Shaping a minibinder against a bacterial coiled coil hairpin

The starting design was a helical minibinder of 73 residues, and it lay with its first and third helices against a bacterial CT398-like coiled coil hairpin domain-containing protein. Every structure and outcome we will look at was computed, not measured.

The target sequence: MASTDLMRLWRLHQIDAGLIEVRQRAAQLNSGKAQQERLAELEAEAEKHPYRILHAEKTDLELANKTVEDKIKKFETQLYGGTVVNSREVANLEKEIESLKRQRDKGDERLVAILDQLPPLEASHKAISDKLEEGKRAVASARKAAVAMKGELETRYKTLSTERPEAAKIVPPALLGKYEGVRKARGTGMAMVVNRQTCGGCGTALPERIRESAEAGRTVACETCQRILYYTEGLV

The starting binder sequence: SSSSSDDDEELMDELIKAFFDFFSNYYGGDEEKIAKHREAVEKAKGLDPDLISFFEDEVEFAEEMLKEKKKKQ

Co-folded model of the target and the binder:
Amino acid sequence: MASTDLMRLWRLHQIDAGLIEVRQRAAQLNSGKAQQERLAELEAEAEKHPYRILHAEKTDLELANKTVEDKIKKFETQLYGGTVVNSREVANLEKEIESLKRQRDKGDERLVAILDQLPPLEASHKAISDKLEEGKRAVASARKAAVAMKGELETRYKTLSTERPEAAKIVPPALLGKYEGVRKARGTGMAMVVNRQTCGGCGTALPERIRESAEAGRTVACETCQRILYYTEGLV
Amino acid sequence: SSSSSDDDEELMDELIKAFFDFFSNYYGGDEEKIAKHREAVEKAKGLDPDLISFFEDEVEFAEEMLKEKKKKQ
């Protein structure tokens, strides 16, 4: 059965182990970095996709052909409405109308080619857009979960940090000094006796004299790692 | 080693506190908190290389995001 001083030291050890655990878990928090990097890749892929450029060309050609068609109608009205009586002017209008019709026909040929290309590009562009939306939701979900876990870790860190000075204060100074020396050298200053046989810190078998002293509640250390040993029957 | 272990613990504590403060503002682009966390990471380098590597990766990513934000302005 552990002495009062060893039980107080064990509480300090539990606080220090908890602080280590919080630091380790903080370093494993998912900040959404991987999700953000994936999203950036998808955004770059979408920027390169030819659908928007081709769709913009289609729109421009439709507008241009509308303008050309309007000019054709205007000149046909002039030609056939009787306001032009000069044979030279008639020939010029007919030439201009024919030139505009060739321009319209070239635009129509390009529009047909674009219309043939758009359906498969529209499907792949939609697939990229759907992945972008999924990626945005993945980032938001990862961040929400991470912020909640960070809140839990920060609260635990503050509680343990606040409790530590009080827990250390009630440990005899000589024992505390020994504990702190081992903790700083090894990462932890105490270890439980495991299965009444081994040091829980380094895994080494404990000599009978050391094991018996720990079980009697005396202050003894593992001879291999120097951690102060703690024994309780509740953890046999 | 016995000599500077208290300093190492203080550096780790500063790192964790700076990380928690930075983490809440990660995507907000708070330049002061990013810089404070970077400073804490640099001071703590060498204490626990595997642990510190994670904190460095995260602050580096935030710094890159801040640079991209400034370029668009």
């Amino acid at each position: 059965m552990a002495s009062t001083d060893l039980m107080r030291l064990w509480r300090l050890h539990q606080i220090d182990a908890g602080l280590i655990e919080v630091r380790q878990r903080a370093a494993q928090l998912n900040s959404g970095k991987a999700q953000q990097e994936r999203l950036a890749e998808l955004e770059a892929e979408a920027e390169k996709h030819p659908y928007r450029i081709l769709h913009a060309e289609k729109t421009d050609l439709e507008l241009a052909n509308k303008t050309v068609e309007d000019k054709i109608k205007k000149f046909e009205t002039q030609l056939y409405g009787g306001t032009v009586v000069n044979s030279r002017e008639v020939a010029n209008l007919e030439k201009e109308i024919e030139s505009l019709k060739r321009q319209r026909d070239k635009g129509d040929e390009r529009l047909v080619a674009i219309l043939d290309q758009l359906p498969p590009l529209e499907a792949s562009h939609k697939a990229i857009s759907d992945k972008l939306e999924e990626g945005k939701r993945a980032v938001a979900s990862a961040r929400k979960a991470a912020v909640a876990m960070k809140g839990e870790l920060e609260t635990r860190y503050k509680t343990l940090s606040t409790e530590r000075p009080e827990a250390a204060k009630i440990v005899p100074p000589a024992l505390l000094g020994k504990y702190e020396g081992v903790r700083k050298a090894r990462g932890t200053g105490m270890a439980m006796v495991v299965n009444r046989q081994t040091c829980g810190g380094c895994g080494t078998a404990l000599p009978e004299r050391i094991r018996e002293s720990a079980e009697a509640g005396r202050t003894v250390a593992c001879e291999t790692c120097q951690r102060i040993l703690y024994y309780t029957e509740g953890l046999v | 080693s016995s000599s500077s272990s208290d300093d190492d613990e203080e550096l780790m504590d500063e790192l964790i506190k700076a990380f928690f403060d930075f983490f809440s503002n990660y995507y907000g682009g708070d330049e002061e908190k990013i810089a404070k966390h970077r400073e804490a990471v640099e001071k703590a380098k060498g204490l626990d290389p595997d642990l510190i590597s994670f904190f460095e990766d995260e602050v580096e990513f935030a710094e890159e995001m801040l640079k991209e934000k400034k370029k668009k302005q």

Along the binder's first helix, M12 and I16 rested on target R23, while F19 covered target A26 and L29. Binder F20 reached between the target's helices to V22, A26, K150, L153, E154 and Y157, and binder F23 lay against L29, S31, A146 and K150. Polar contacts ran alongside: binder E9 paired with target R183, and binder D13 and S24 hydrogen-bonded to target Y157 and K150, respectively.

Beyond that helix, the binder's loop residues Y26 and Y27 met target S31. Its third helix brought L51, F54, F55, E58 and F61 to the target stretch from R23 to Q36. A script chose the substitutions, all in the binder, and each design was built on and compared with the best so far, which I will call the current lead.

The first design changed D to V at position 13 and N to Y at position 25, and its predicted effect on binding was strongly unfavorable. Binder D13 had hydrogen-bonded to target Y157, whereas valine merely leaned against Y157 and S161. Binder F20 also lost touch with Y157. Position 25 made no lasting contact with the target in either form. The missing hydrogen bond was a plausible cause, though the two substitutions were not separated. The starting design remained the current lead.

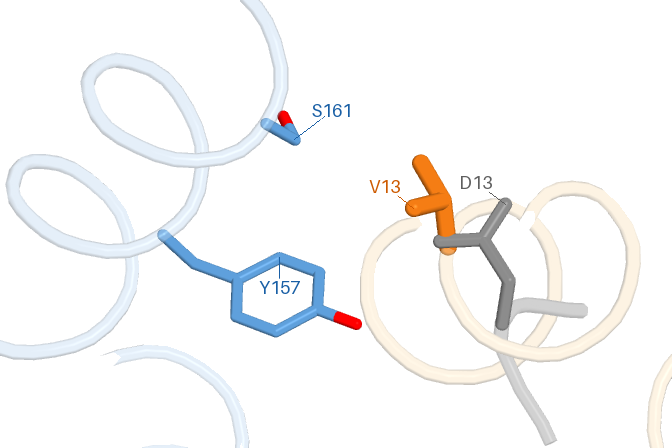
D to V at binder position 13 beside target Y157 and S161, with the old side chain in gray, the new one in orange and target residues in blue. Only one of the repeated predictions is pictured each time, with dashes for its possible hydrogen bonds; the text goes by what most predictions agree on, which may be fewer bonds.

Next, F to L at position 19 was predicted to enhance affinity for the target. Phenylalanine had touched target A26 and L29, and the smaller leucine touched only A26. Around it the contacts shifted. Binder F54 picked up L29, and binder D48 formed a salt bridge with target R23, while F20 gave up A26 and its backbone hydrogen bond to K150, and F55 left A27. One reading is that removing bulk let the binder settle more comfortably. This design became the current lead.

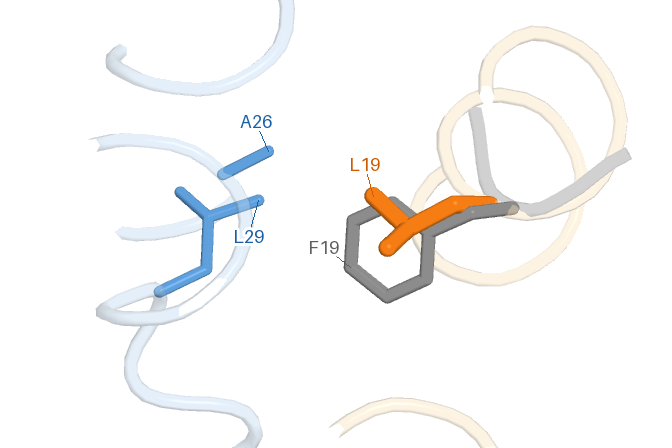
F to L at binder position 19, with target A26 and L29.

With F to Y at position 20, predicted binding deteriorated sharply. In the current lead, binder F20 nestled among target K150, L153, E154 and Y157, but the tyrosine version could not be placed reliably on the target. The only chemical difference was a hydroxyl group, so I would infer that this site lacked either room for it or a partner to hydrogen-bond with it. Phenylalanine stayed.

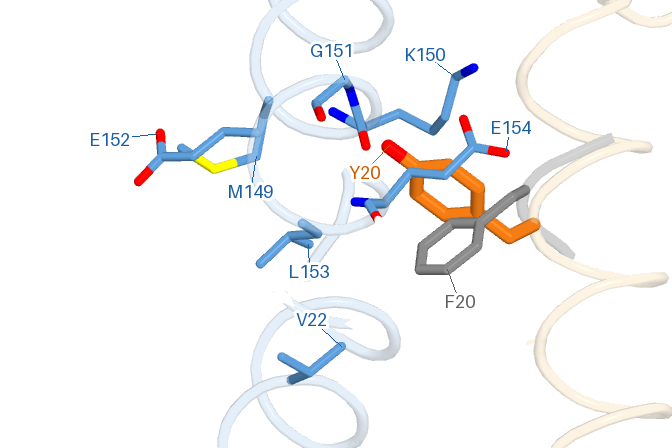
F to Y at binder position 20, laid onto the earlier design's pose, with target residues including V22, K150, L153 and E154.

For I to K at position 16, modelled engagement of the target was greatly reduced. Binder I16 had sat against target R23 and Y157, and with lysine there was no trustworthy binding arrangement to inspect. Lysine would bring a positive charge next to an arginine, at a spot that a hydrophobic group had filled, which probably explained the loss. The substitution was dropped.

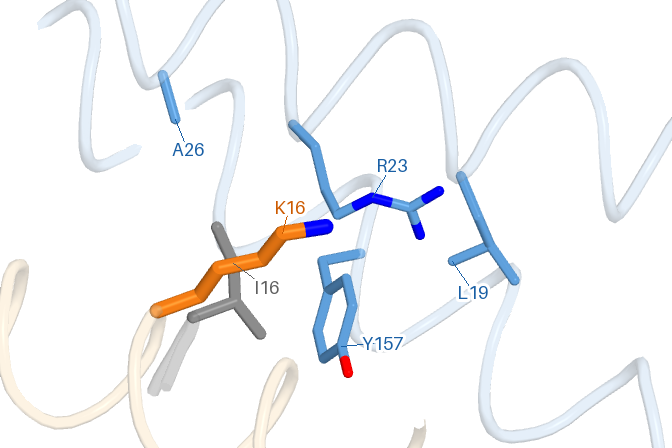
I to K at binder position 16, laid onto the earlier design's pose, with target L19, R23, A26 and Y157.

In the following design, D to E at position 21 and F to R at position 54 lowered predicted binding by a wide margin. Position 21 stayed off the interface. Binder F54 had covered target A27 and L29; arginine still touched A27 and hydrogen-bonded to the backbone of both. Meanwhile, binder D48 and L51 lost their hold on target R23, and binder F61 left E37. The new hydrogen bonds may have been a poor trade for hydrophobic packing, although the arginine was not tested alone. Neither substitution was kept.

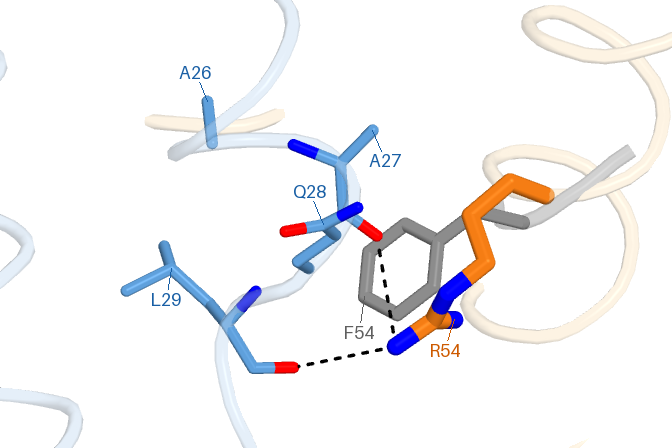
F to R at binder position 54, with target A26, A27, Q28 and L29.

Once E to D at position 9 and F to Y at position 54 were introduced, the binder was expected to hold the target much more loosely. Binder D9 kept the salt bridge to target R183 and added one to K184, which binder D6 also reached. Binder Y54 stayed on target A27 but exchanged packing against L29 for a hydrogen bond to its backbone, and the bridge from binder D48 to target R23 disappeared. Extra salt bridges, then, did not guarantee a better prediction. The current lead was unchanged.

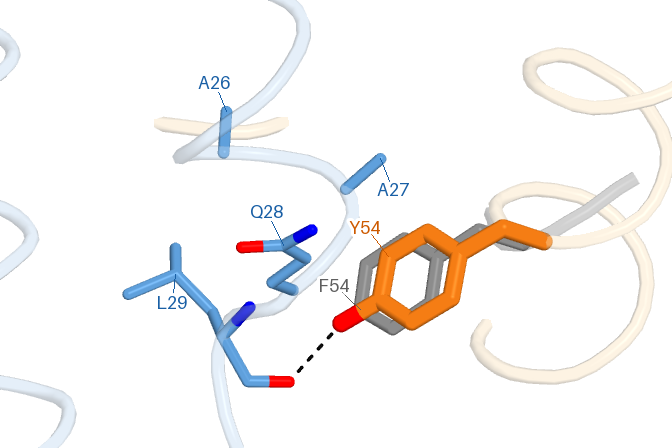
F to Y at binder position 54, with target A26, A27, Q28 and L29.

The predicted effect of S to Y at position 24 was severely unfavorable. Binder S24 had hydrogen-bonded to target K150, and the tyrosine design found no convincing place on the target. A large, rigid ring may have been hard to accommodate beside K150 and E154, but without a dependable structure that remained a guess. Serine was retained.

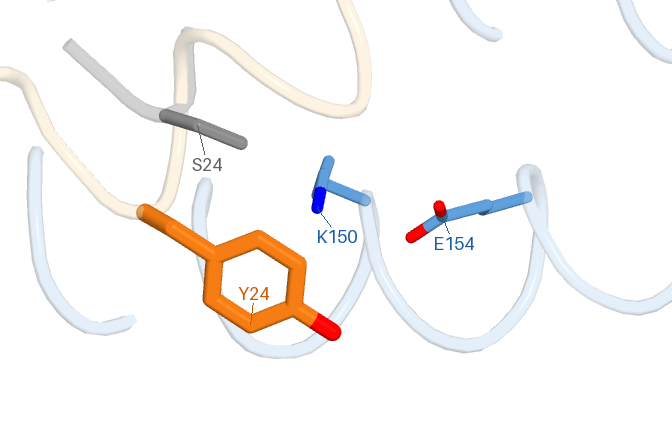
S to Y at binder position 24, with target K150 and E154.

Together, D to E at position 7 and L to A at position 11 were predicted to leave affinity about where it was. Both positions lay in the binder's first helix, and neither engaged the target consistently before or after, which fitted the outcome. The current lead stood.

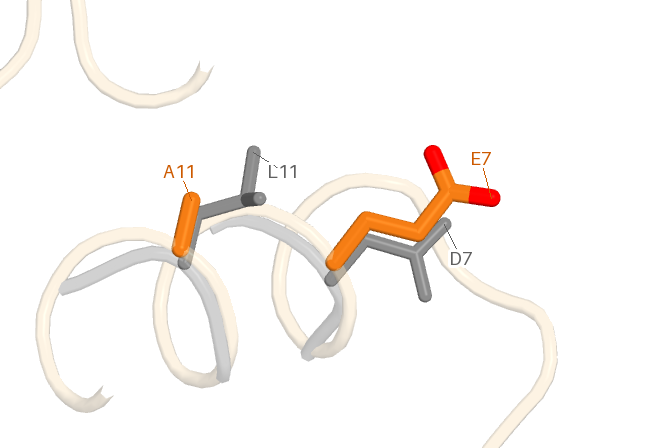
D to E at binder position 7 and L to A at position 11, with no target residue near enough to be drawn.

With S to G at position 3 and F to Y at position 54, computed binding fell steeply. Position 3 had no persistent contact with the target either way. Binder Y54 again touched target A27 and hydrogen-bonded to the backbone of L29 instead of packing against that residue. Glycine could have loosened the start of the helix, but the recurring pattern pointed toward position 54: each design with a polar group there had lost the L29 packing and fared badly. Both substitutions were discarded.

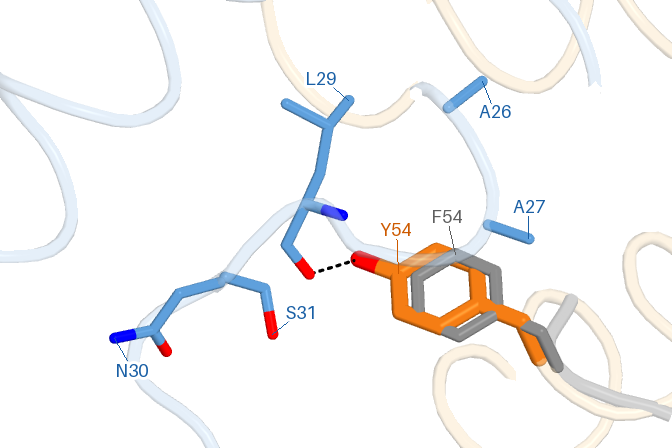
F to Y at binder position 54, with target A26, A27, L29, N30 and S31.

For I to M at position 16 with S to A at position 53, modelled engagement of the target improved. Binder M16 lay against target R23 and Y157, just as isoleucine had, and position 53 remained clear of the target, so the contacts alone did not explain the gain. Methionine is flexible and, unlike lysine, uncharged, so it may have fitted the space better. Alanine may also have steadied the binder's third helix. The pair was carried forward as the current lead.

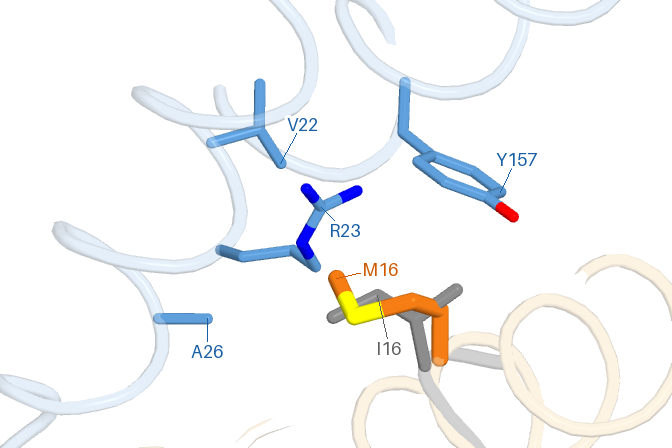
I to M at binder position 16, with target V22, R23, A26 and Y157.

In that binder, D to Y at position 50 did not appreciably alter predicted binding. Aspartate had only grazed target A27. Tyrosine settled against it, while binder F54 lost a contact with target A26. The gain and the loss may have cancelled, and the substitution was not adopted.

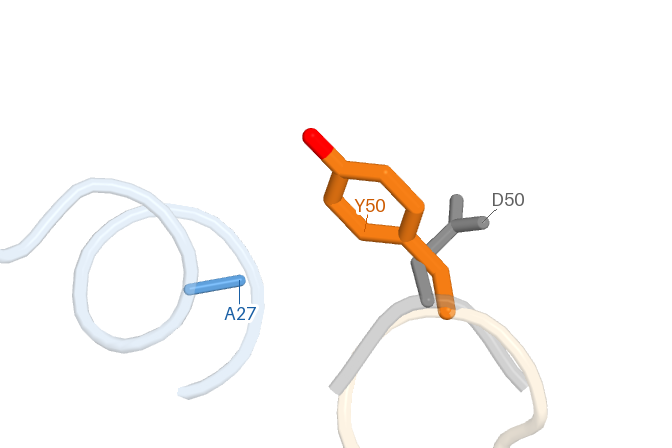
D to Y at binder position 50, with target A27.

When E to D at position 9 was combined with Y to I at position 26, the binder was predicted to grip the target more tightly. Binder E9 had bridged to target R183 but also sat near the negative charge of target E180. The shorter aspartate kept the bridge without that close approach. In the loop, binder Y26 had by then been touching target R143 alone, whereas isoleucine reached both R143 and S31. Binder Y27 gained a hydrogen bond to S31, although S24 lost its bond to target K150.

Reduced repulsion and a snugger loop were both reasonable explanations. D9 had also appeared in the much poorer design with Y54, so it was no assurance of a gain by itself. Both substitutions entered the current lead.

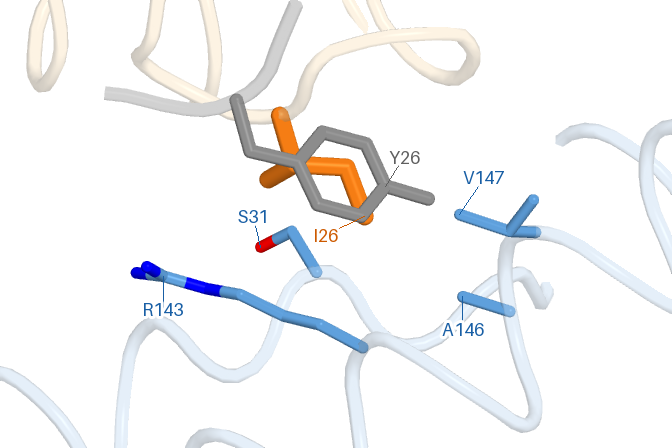
Y to I at binder position 26, with target S31, R143, A146 and V147.

The predicted effect of S to E at position 24 was essentially neutral. Serine now only brushed target K150. Glutamate formed a salt bridge with that lysine but also came close to target E154, so attraction and repulsion probably offset each other. Unlike tyrosine, this flexible side chain was tolerated, but the current lead kept its serine.

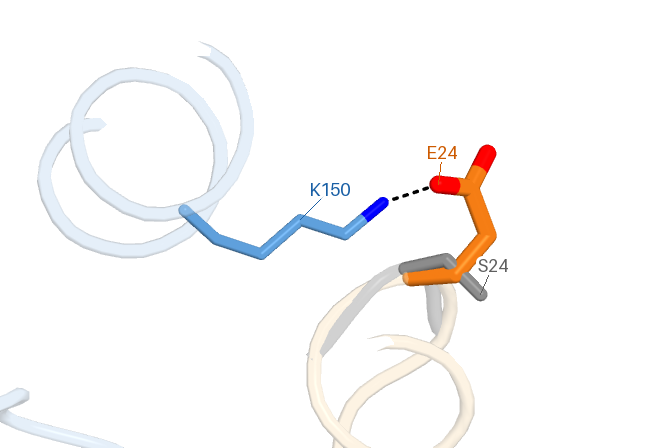
S to E at binder position 24, with target K150.

The combination of M to D at position 12 and L to M at position 19 was predicted to weaken affinity drastically. Binder M12 had rested on target R23 and binder L19 on target A26, and the new design gave no credible model of the complex. Aspartate might seem a natural partner for arginine, but it is short and cannot replace methionine's hydrophobic surface. The longer side chain at position 19 could equally have disturbed the fit. Neither was taken forward.

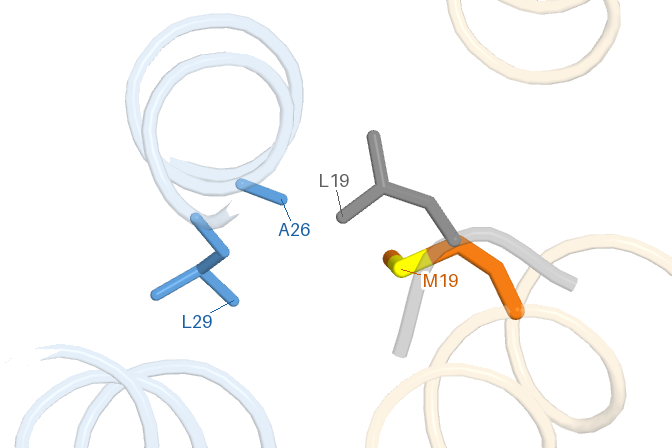
L to M at binder position 19, with target A26 and L29.

With M to I at position 16 and I to Y at position 26, both returns to the starting residues, predicted binding declined. Binder I16 still met target R23 and Y157. Binder Y26 kept target R143 but lost S31, while binder S24 regained its hydrogen bond to target K150. Since A53 and D9 were still present, this suggested that M16, I26 or both had contributed to the earlier gains. The current lead was kept.

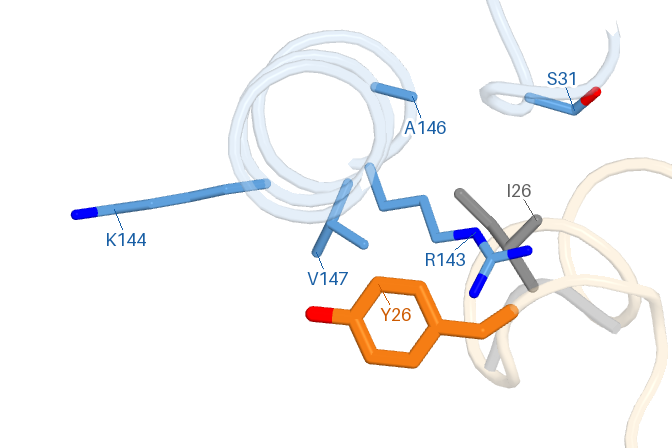
I to Y at binder position 26, with target S31, R143, K144, A146 and V147.

The best design overall therefore carried E to D at position 9, I to M at position 16, F to L at position 19, Y to I at position 26 and S to A at position 53. It was predicted to bind far better than the starting design, and its interface was modelled with confidence.

Its sequence: SSSSSDDDDELMDELMKALFDFFSNIYGGDEEKIAKHREAVEKAKGLDPDLIAFFEDEVEFAEEMLKEKKKKQ

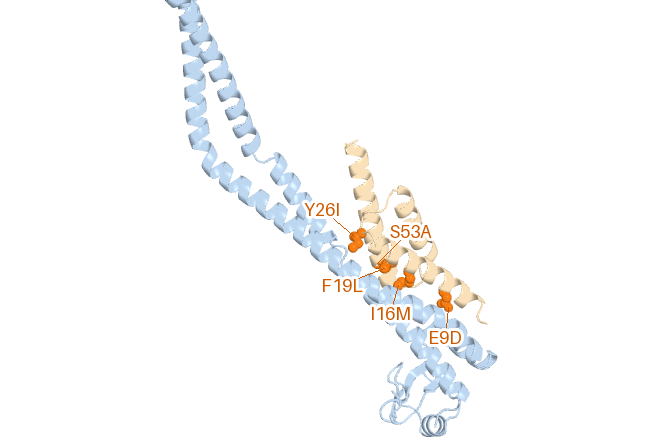
The whole final complex, with the target in pale blue, the binder in pale orange and side chains that differ from the start as orange spheres.

So what did this target want from a binder? The predictions favored a closely fitted hydrophobic face on the first helix: M12 and M16 against target R23, with M16 also on Y157, a compact leucine at position 19 over A26, and phenylalanine at position 20 among K150, L153, E154 and Y157. Binder F23, which was never varied, continued that face. The favored designs also placed isoleucine at position 26 against target S31 and R143, and phenylalanine at position 54 over A27 and L29. Around this core, they had binder D9, D48 and D57 paired with target R183, R23 and K33, and binder D13 hydrogen-bonded to Y157.

The predictions argued most directly against lysine at binder position 16 and tyrosine at positions 20 or 24. With less certainty, because other substitutions came along, they disfavored polar groups at position 54, valine at position 13, and aspartate at position 12 together with methionine at 19. Added contacts at positions 24 and 50 brought no computed benefit, and the better designs were those that kept the hydrophobic core while adjusting the size and shape of its side chains.